Mutating a minibinder against a phage tail assembly protein

The starting design is a 90-residue helical minibinder that lies against a phage tail assembly protein from Endozoicomonadaceae, or possibly one domain of it. Nothing here is measured: a model predicts every structure and every effect on binding.

Target: MVKGAEKITLAFPIEVDGTETDTLYLRRPKVRDLKLMDSFSGDVEKSIQLLAALCEIPPTSVEDMDTADFERCSKKVEGFMQSAGKTSGTSSRG

Starting design: MDRFIREFLRAVRELPESEQRFFRRQMRRFERARSDREALRIISEIVRDFRRRPARDLDPETREEALWILYFMNLQLAARVLAEEARRRS

The binder's fourth helix makes most of the contacts, laying Trp68, Tyr71, Phe72 and Leu75 on a largely helical target surface that includes Leu34, Met37, Phe70, Val77 and Met81. Its third helix meets the target's Asp38 and Asp43, and its first helix reaches Glu78 and Met81. All mutations are in the binder, and each mutant is made from and compared with the parent, the best design so far.

1. Q: What does Met73Val do? A: It is predicted to weaken binding. Met73, in the fourth helix, has no steady contact with the target, and the mutant cannot be placed confidently, so contacts offer no explanation. Valine's lower preference for helices may matter.

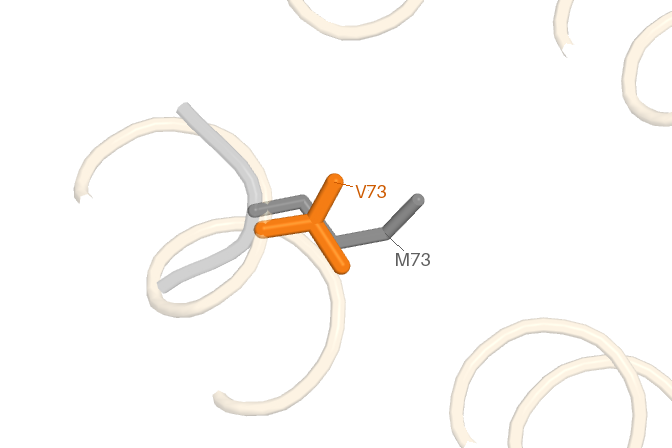
Met73Val, with no target residue near enough to draw; close-ups show old side chains gray, new ones orange and target residues blue. Throughout, dashed lines are the polar contacts of just the one model drawn; a bond that most other predictions lack is treated as absent in the text.

2. Q: How does Tyr71Arg fare? A: It is a far poorer predicted binder, with no reliable pose. The tyrosine rests on the target's Leu34, Met37 and Lys46. Arginine plausibly covers the greasy side chains less well and brings positive charge close to the lysine.

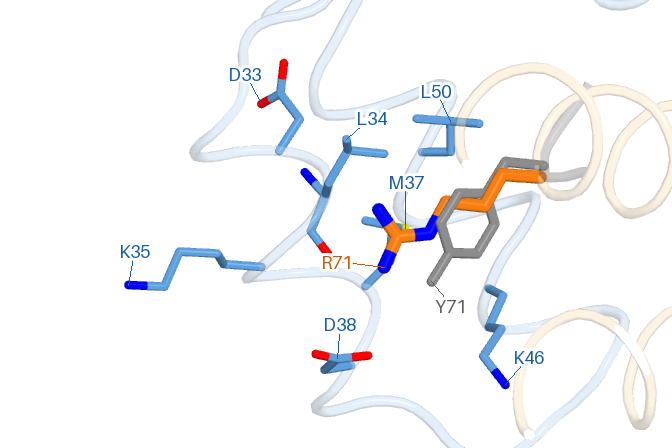
Tyr71Arg laid onto the parent's pose, near target Leu34, Met37 and Lys46.

3. Q: What follows from Glu61Tyr, Ile69Trp and Leu75Ser together? A: They are expected to reduce affinity greatly. Glu61 has no lasting contact, Ile69 touches the target's Met81, and Leu75 sits among its Ser47, Phe70, Ser74 and Val77. A small polar serine could leave that hollow unfilled, but the pose is uncertain and no mutation is isolated.

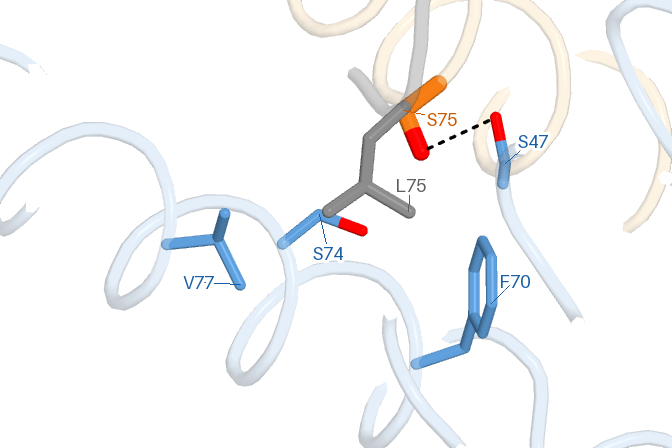
Leu75Ser with target Ser47, Phe70, Ser74 and Val77.

4. Q: And Arg51Lys with Glu65Thr and Ala79Leu? A: The set is computed to be unfavorable. In the parent, Arg51 forms a salt bridge with the target's Asp38 and a hydrogen bond to its Leu34 backbone, Glu65 grazes Thr87, and Ala79 lies against Phe70 and Glu71. Leucine may crowd the alanine's spot, though without a dependable pose the cause stays open.

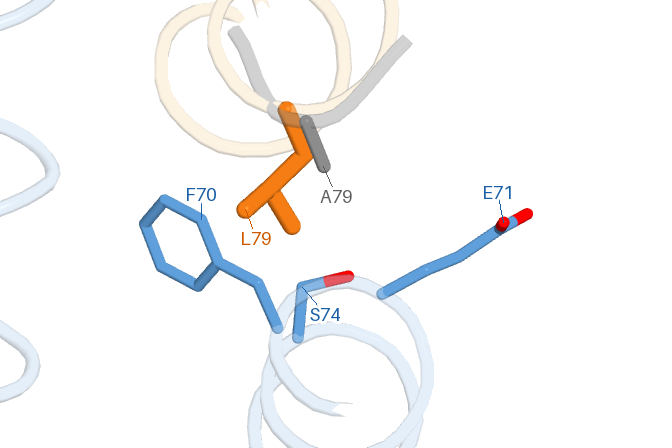
Ala79Leu beside target Phe70, Glu71 and Ser74.

5. Q: What is the effect of Leu75Ile? A: The model predicts weaker binding and settles on no clear arrangement. Isoleucine is just as greasy as leucine but branches nearer the backbone, which suggests that shape matters in the hollow by the target's Phe70 and Val77.

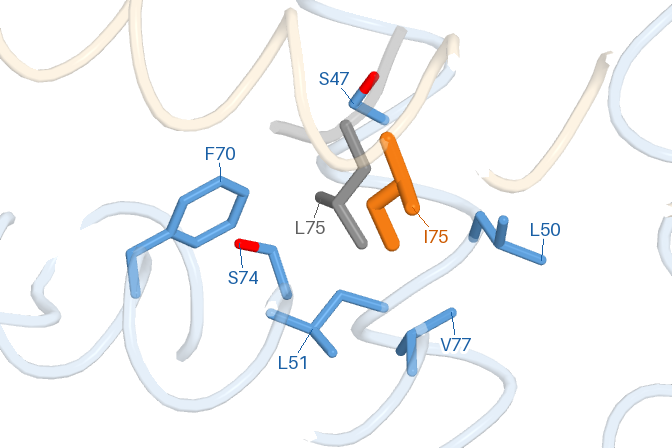
Leu75Ile among target Ser47, Leu50, Phe70 and Val77.

6. Q: How do Glu61Gln, Tyr71Phe and Leu82Val compare with the parent? A: They give a poorer predicted binder, whose placement is unsure. Glu61 has no steady partner, position 71 loses its hydroxyl, and position 82, which covers the target's Val44 and Phe70, gets shorter. Either of the last two changes could loosen the fit.

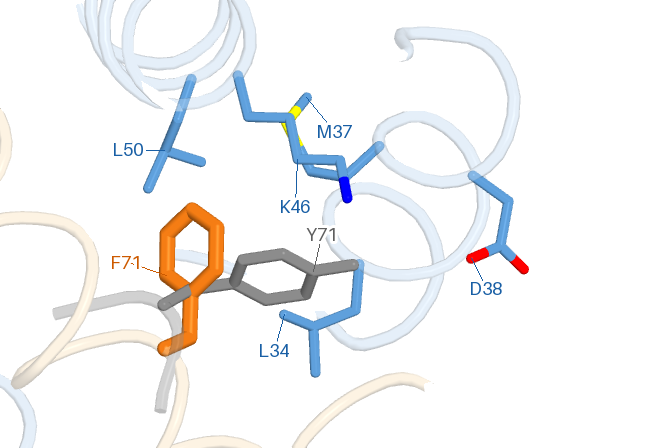
Tyr71Phe near target Leu34, Met37 and Lys46.

7. Q: What comes of Trp68Met, Asn74Leu and Gln76Met? A: Together they are predicted to strengthen binding, and this mutant becomes the parent. Met68 keeps the tryptophan's contacts with the target's Pro29 and Leu34 but drops Asp33 and Leu50. Leu74 trades hydrogen bonds to Ser47 and the Asp43 backbone for packing against Asp43 and Lys46. Met76 lies on Val77 and Glu78, where glutamine touched Ser74 and hydrogen-bonded to Glu78.

Nearby, the binder's Leu75 shifts from Val77 to Leu50, its Glu64 moves from Leu34 to Val31, and its Tyr71 lets go of Leu34. Nonpolar packing may suit this surface better than the lost hydrogen bonds, but no single mutation can be credited.

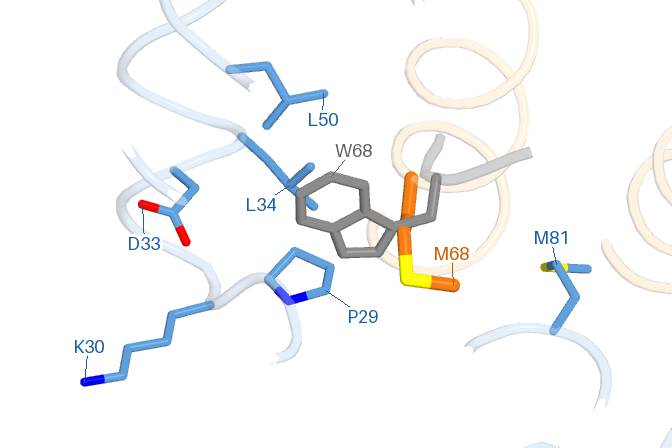
Trp68Met with target Pro29, Asp33, Leu34 and Leu50.

8. Q: What does Leu74Arg do? A: It is predicted to be very harmful. The leucine lies against the target's Asp43 and Lys46. Arginine might in principle pair with the aspartate, but no convincing pose emerges; its length and its charge beside the lysine may count against it.

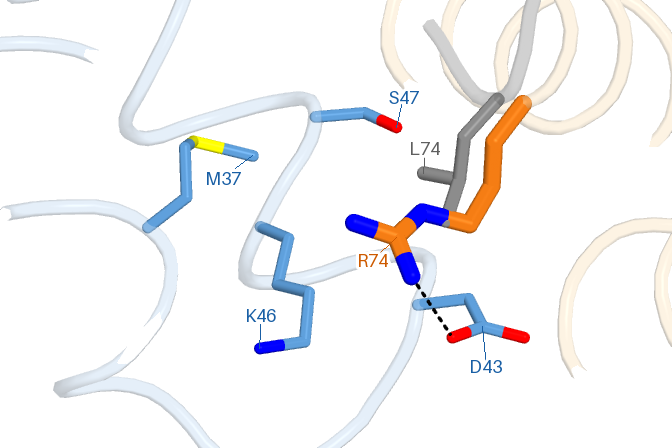
Leu74Arg near target Asp43, Lys46 and Ser47.

9. Q: What about Phe72Arg? A: Predicted binding weakens sharply, and the pose becomes unreliable. The ring sits among the target's Pro29, Val77, Phe80 and Met81, a nonpolar pocket where burying a charge is likely to be costly.

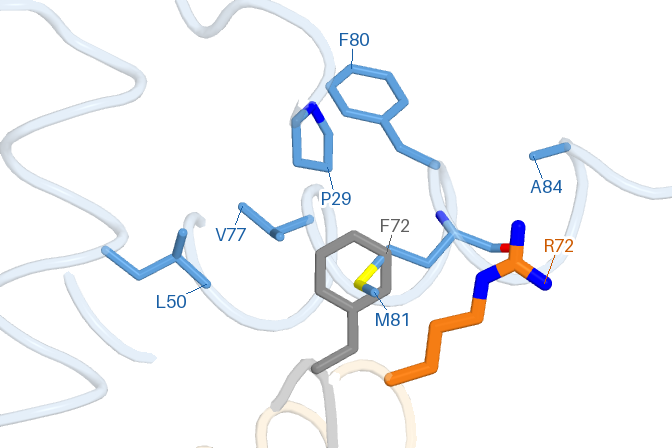
Phe72Arg among target Pro29, Val77, Phe80 and Met81.

10. Q: How does Leu40Pro turn out? A: It is computed to be strongly unfavorable, leaving the complex ill defined. Leu40 touches the target's Asp43 from the third helix. Proline lacks the backbone hydrogen a helix needs, so it may distort the binder as well as alter that contact.

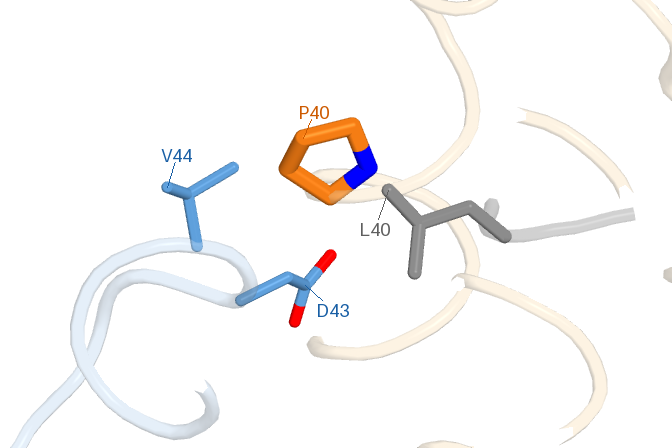
Leu40Pro laid onto the parent's pose, beside target Asp43 and Val44.

11. Q: What results from Phe4Tyr, Phe72Tyr and Leu74Met? A: A much poorer predicted binder results, with no trustworthy placement. Both phenylalanines touch the target's Val77 and Met81, so the added hydroxyls may land in greasy surroundings. Methionine also replaces the leucine against Asp43 and Lys46, and the three effects cannot be separated.

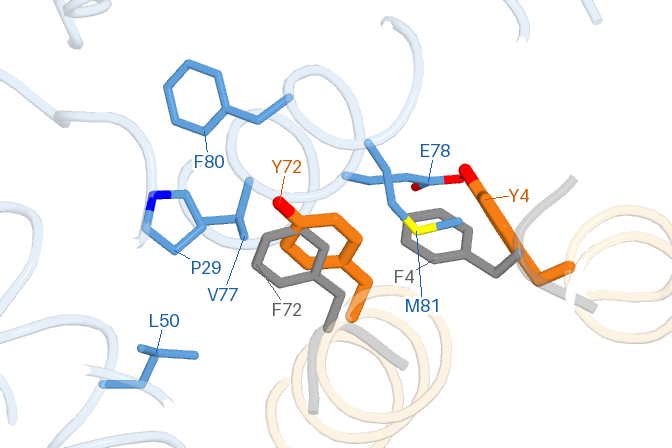
Phe72Tyr and Phe4Tyr near target Val77, Phe80 and Met81.

12. Q: What does Ala86Leu bring? A: A large loss of affinity is expected. Ala86, late in the fourth helix, touches the target's Thr67. There may be too little room for leucine, though the model gives no firm pose to confirm this.

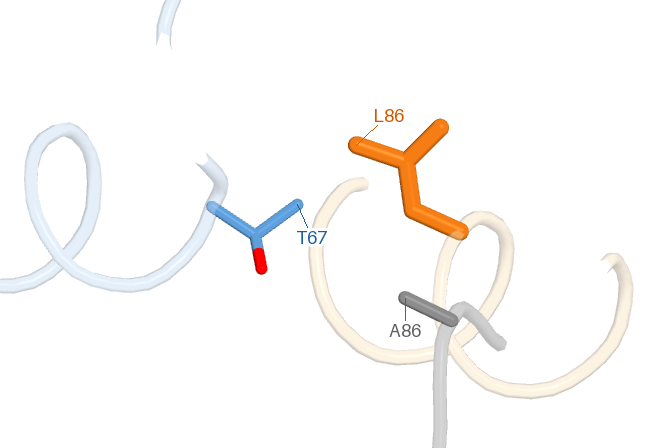
Ala86Leu beside target Thr67.

13. Q: How do Glu7Pro, Ile69Tyr and Phe72His perform? A: They are predicted to weaken binding severely, and the pose is unresolved. All three original residues touch the target's Met81. Proline could disrupt the first helix, tyrosine adds bulk, and histidine makes the ring in the pocket polar; any could contribute.

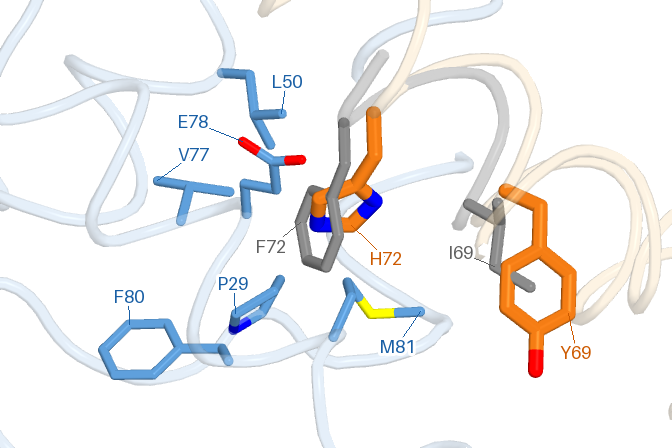
Phe72His and Ile69Tyr near target Val77, Phe80 and Met81.

14. Q: And Leu40Lys, Phe72Arg and Arg80Asp? A: This combination is computed to be highly unfavorable, with no secure pose. Lysine replaces the leucine on the target's Asp43, and aspartate puts negative charge where Arg80 meets the target's Glu71. Phe72Arg causes a large predicted loss alone, so little can be learned about the other two.

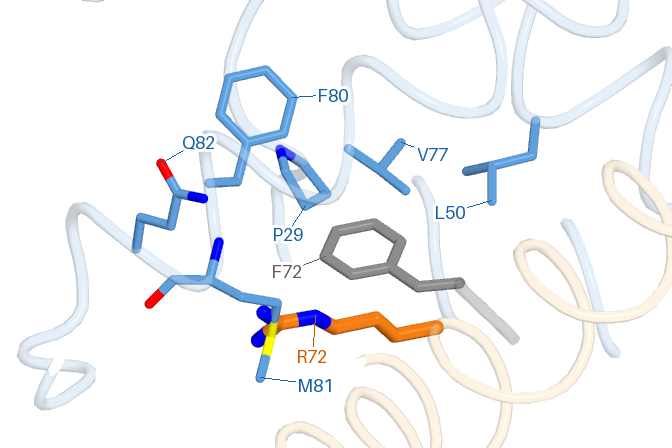
Phe72Arg laid onto the parent's pose, among target Pro29, Val77, Phe80 and Met81.

15. Q: What is the effect of Glu64Asn? A: It is expected to enhance affinity and is carried forward. Glutamate touches only the target's Val31, whereas asparagine touches both Val31 and Leu34. A shorter, uncharged side chain probably sits more easily against these nonpolar residues.

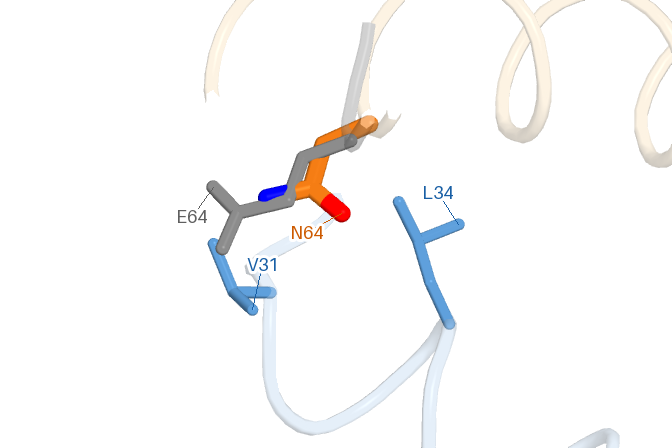
Glu64Asn with target Val31 and Leu34.

16. Q: What follows from Tyr71Asn, Met76Phe and Ala79Leu? A: The trio is predicted to be very harmful, and its position on the target is uncertain. It removes the ring that covers the target's Met37, stiffens the side chain on Val77 and Glu78, and adds bulk against Phe70 and Glu71. Both mutants carrying Ala79Leu fare worse, but neither isolates it.

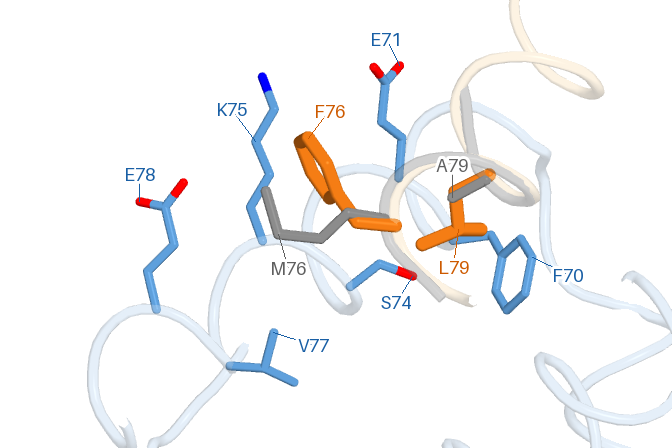
Ala79Leu and Met76Phe laid onto the parent's pose, near target Phe70, Glu71, Val77 and Glu78.

17. Q: How does Phe72Val fare? A: It is a far poorer predicted binder. Valine keeps the target's Val77 and Met81 but no longer reaches Pro29 or Phe80. The binder's Glu7 and Ile69 lose Met81, and its Met76 loses Val77, which Leu75 picks up. Being nonpolar seems insufficient here without the size to fill the pocket.

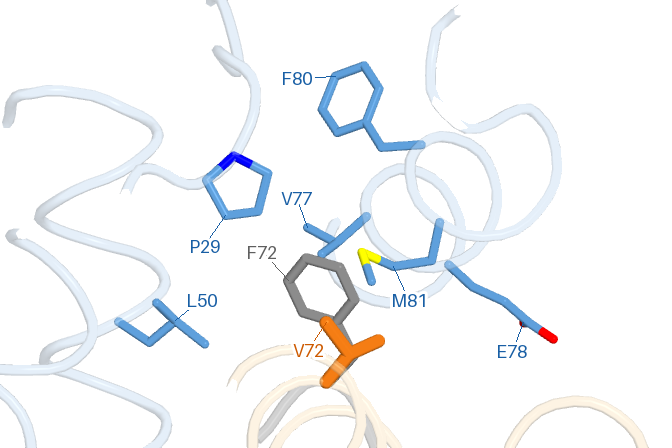
Phe72Val among target Pro29, Val77, Phe80 and Met81.

18. Q: What does Arg51Lys do alone? A: It is predicted to be helpful and is kept. Lysine preserves the salt bridge to the target's Asp38 while giving up arginine's additional packing there, so the contacts do not explain the gain. The result suggests that the loss in mutant 4 comes from its other mutations, although the parent differs.

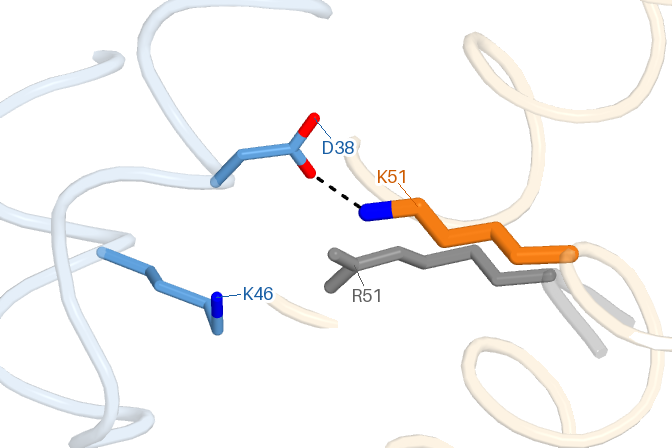
Arg51Lys near target Asp38 and Lys46.

The best design carries Arg51Lys, Glu64Asn, Trp68Met, Asn74Leu and Gln76Met. It is a far better predicted binder than the start, and its interface is modelled with confidence.

Final design: MDRFIREFLRAVRELPESEQRFFRRQMRRFERARSDREALRIISEIVRDFKRRPARDLDPETRNEALMILYFMLLMLAARVLAEEARRRS

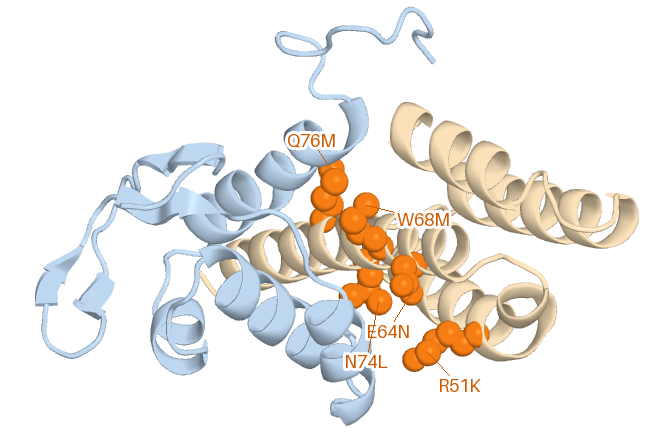
The final complex, target pale blue and binder pale orange, with side chains that differ from the start as orange spheres.

What this target wants, according to the predictions, is well-fitted nonpolar packing from the binder's fourth helix. They favor a large nonpolar ring, Phe72, in the target's pocket of Pro29, Val77, Phe80 and Met81, along with Leu75 by the target's Leu50 and Phe70, and Tyr71 over its Leu34 and Met37. The binder's Met68, Leu74 and Met76 are favored as a set. At the edges, the predictions prefer neutral Asn64 by the target's Leu34, positive Lys51 paired with its Asp38, and small Ala86 against its Thr67; keeping binder position 79 small is a more tentative lesson.

In the binder, they argue against arginine at 71, 72 or 74, shrinking position 72, isoleucine at 75, leucine at 86 and proline at 40. They also disfavor valine at 73, even though the methionine there has no steady contact with the target.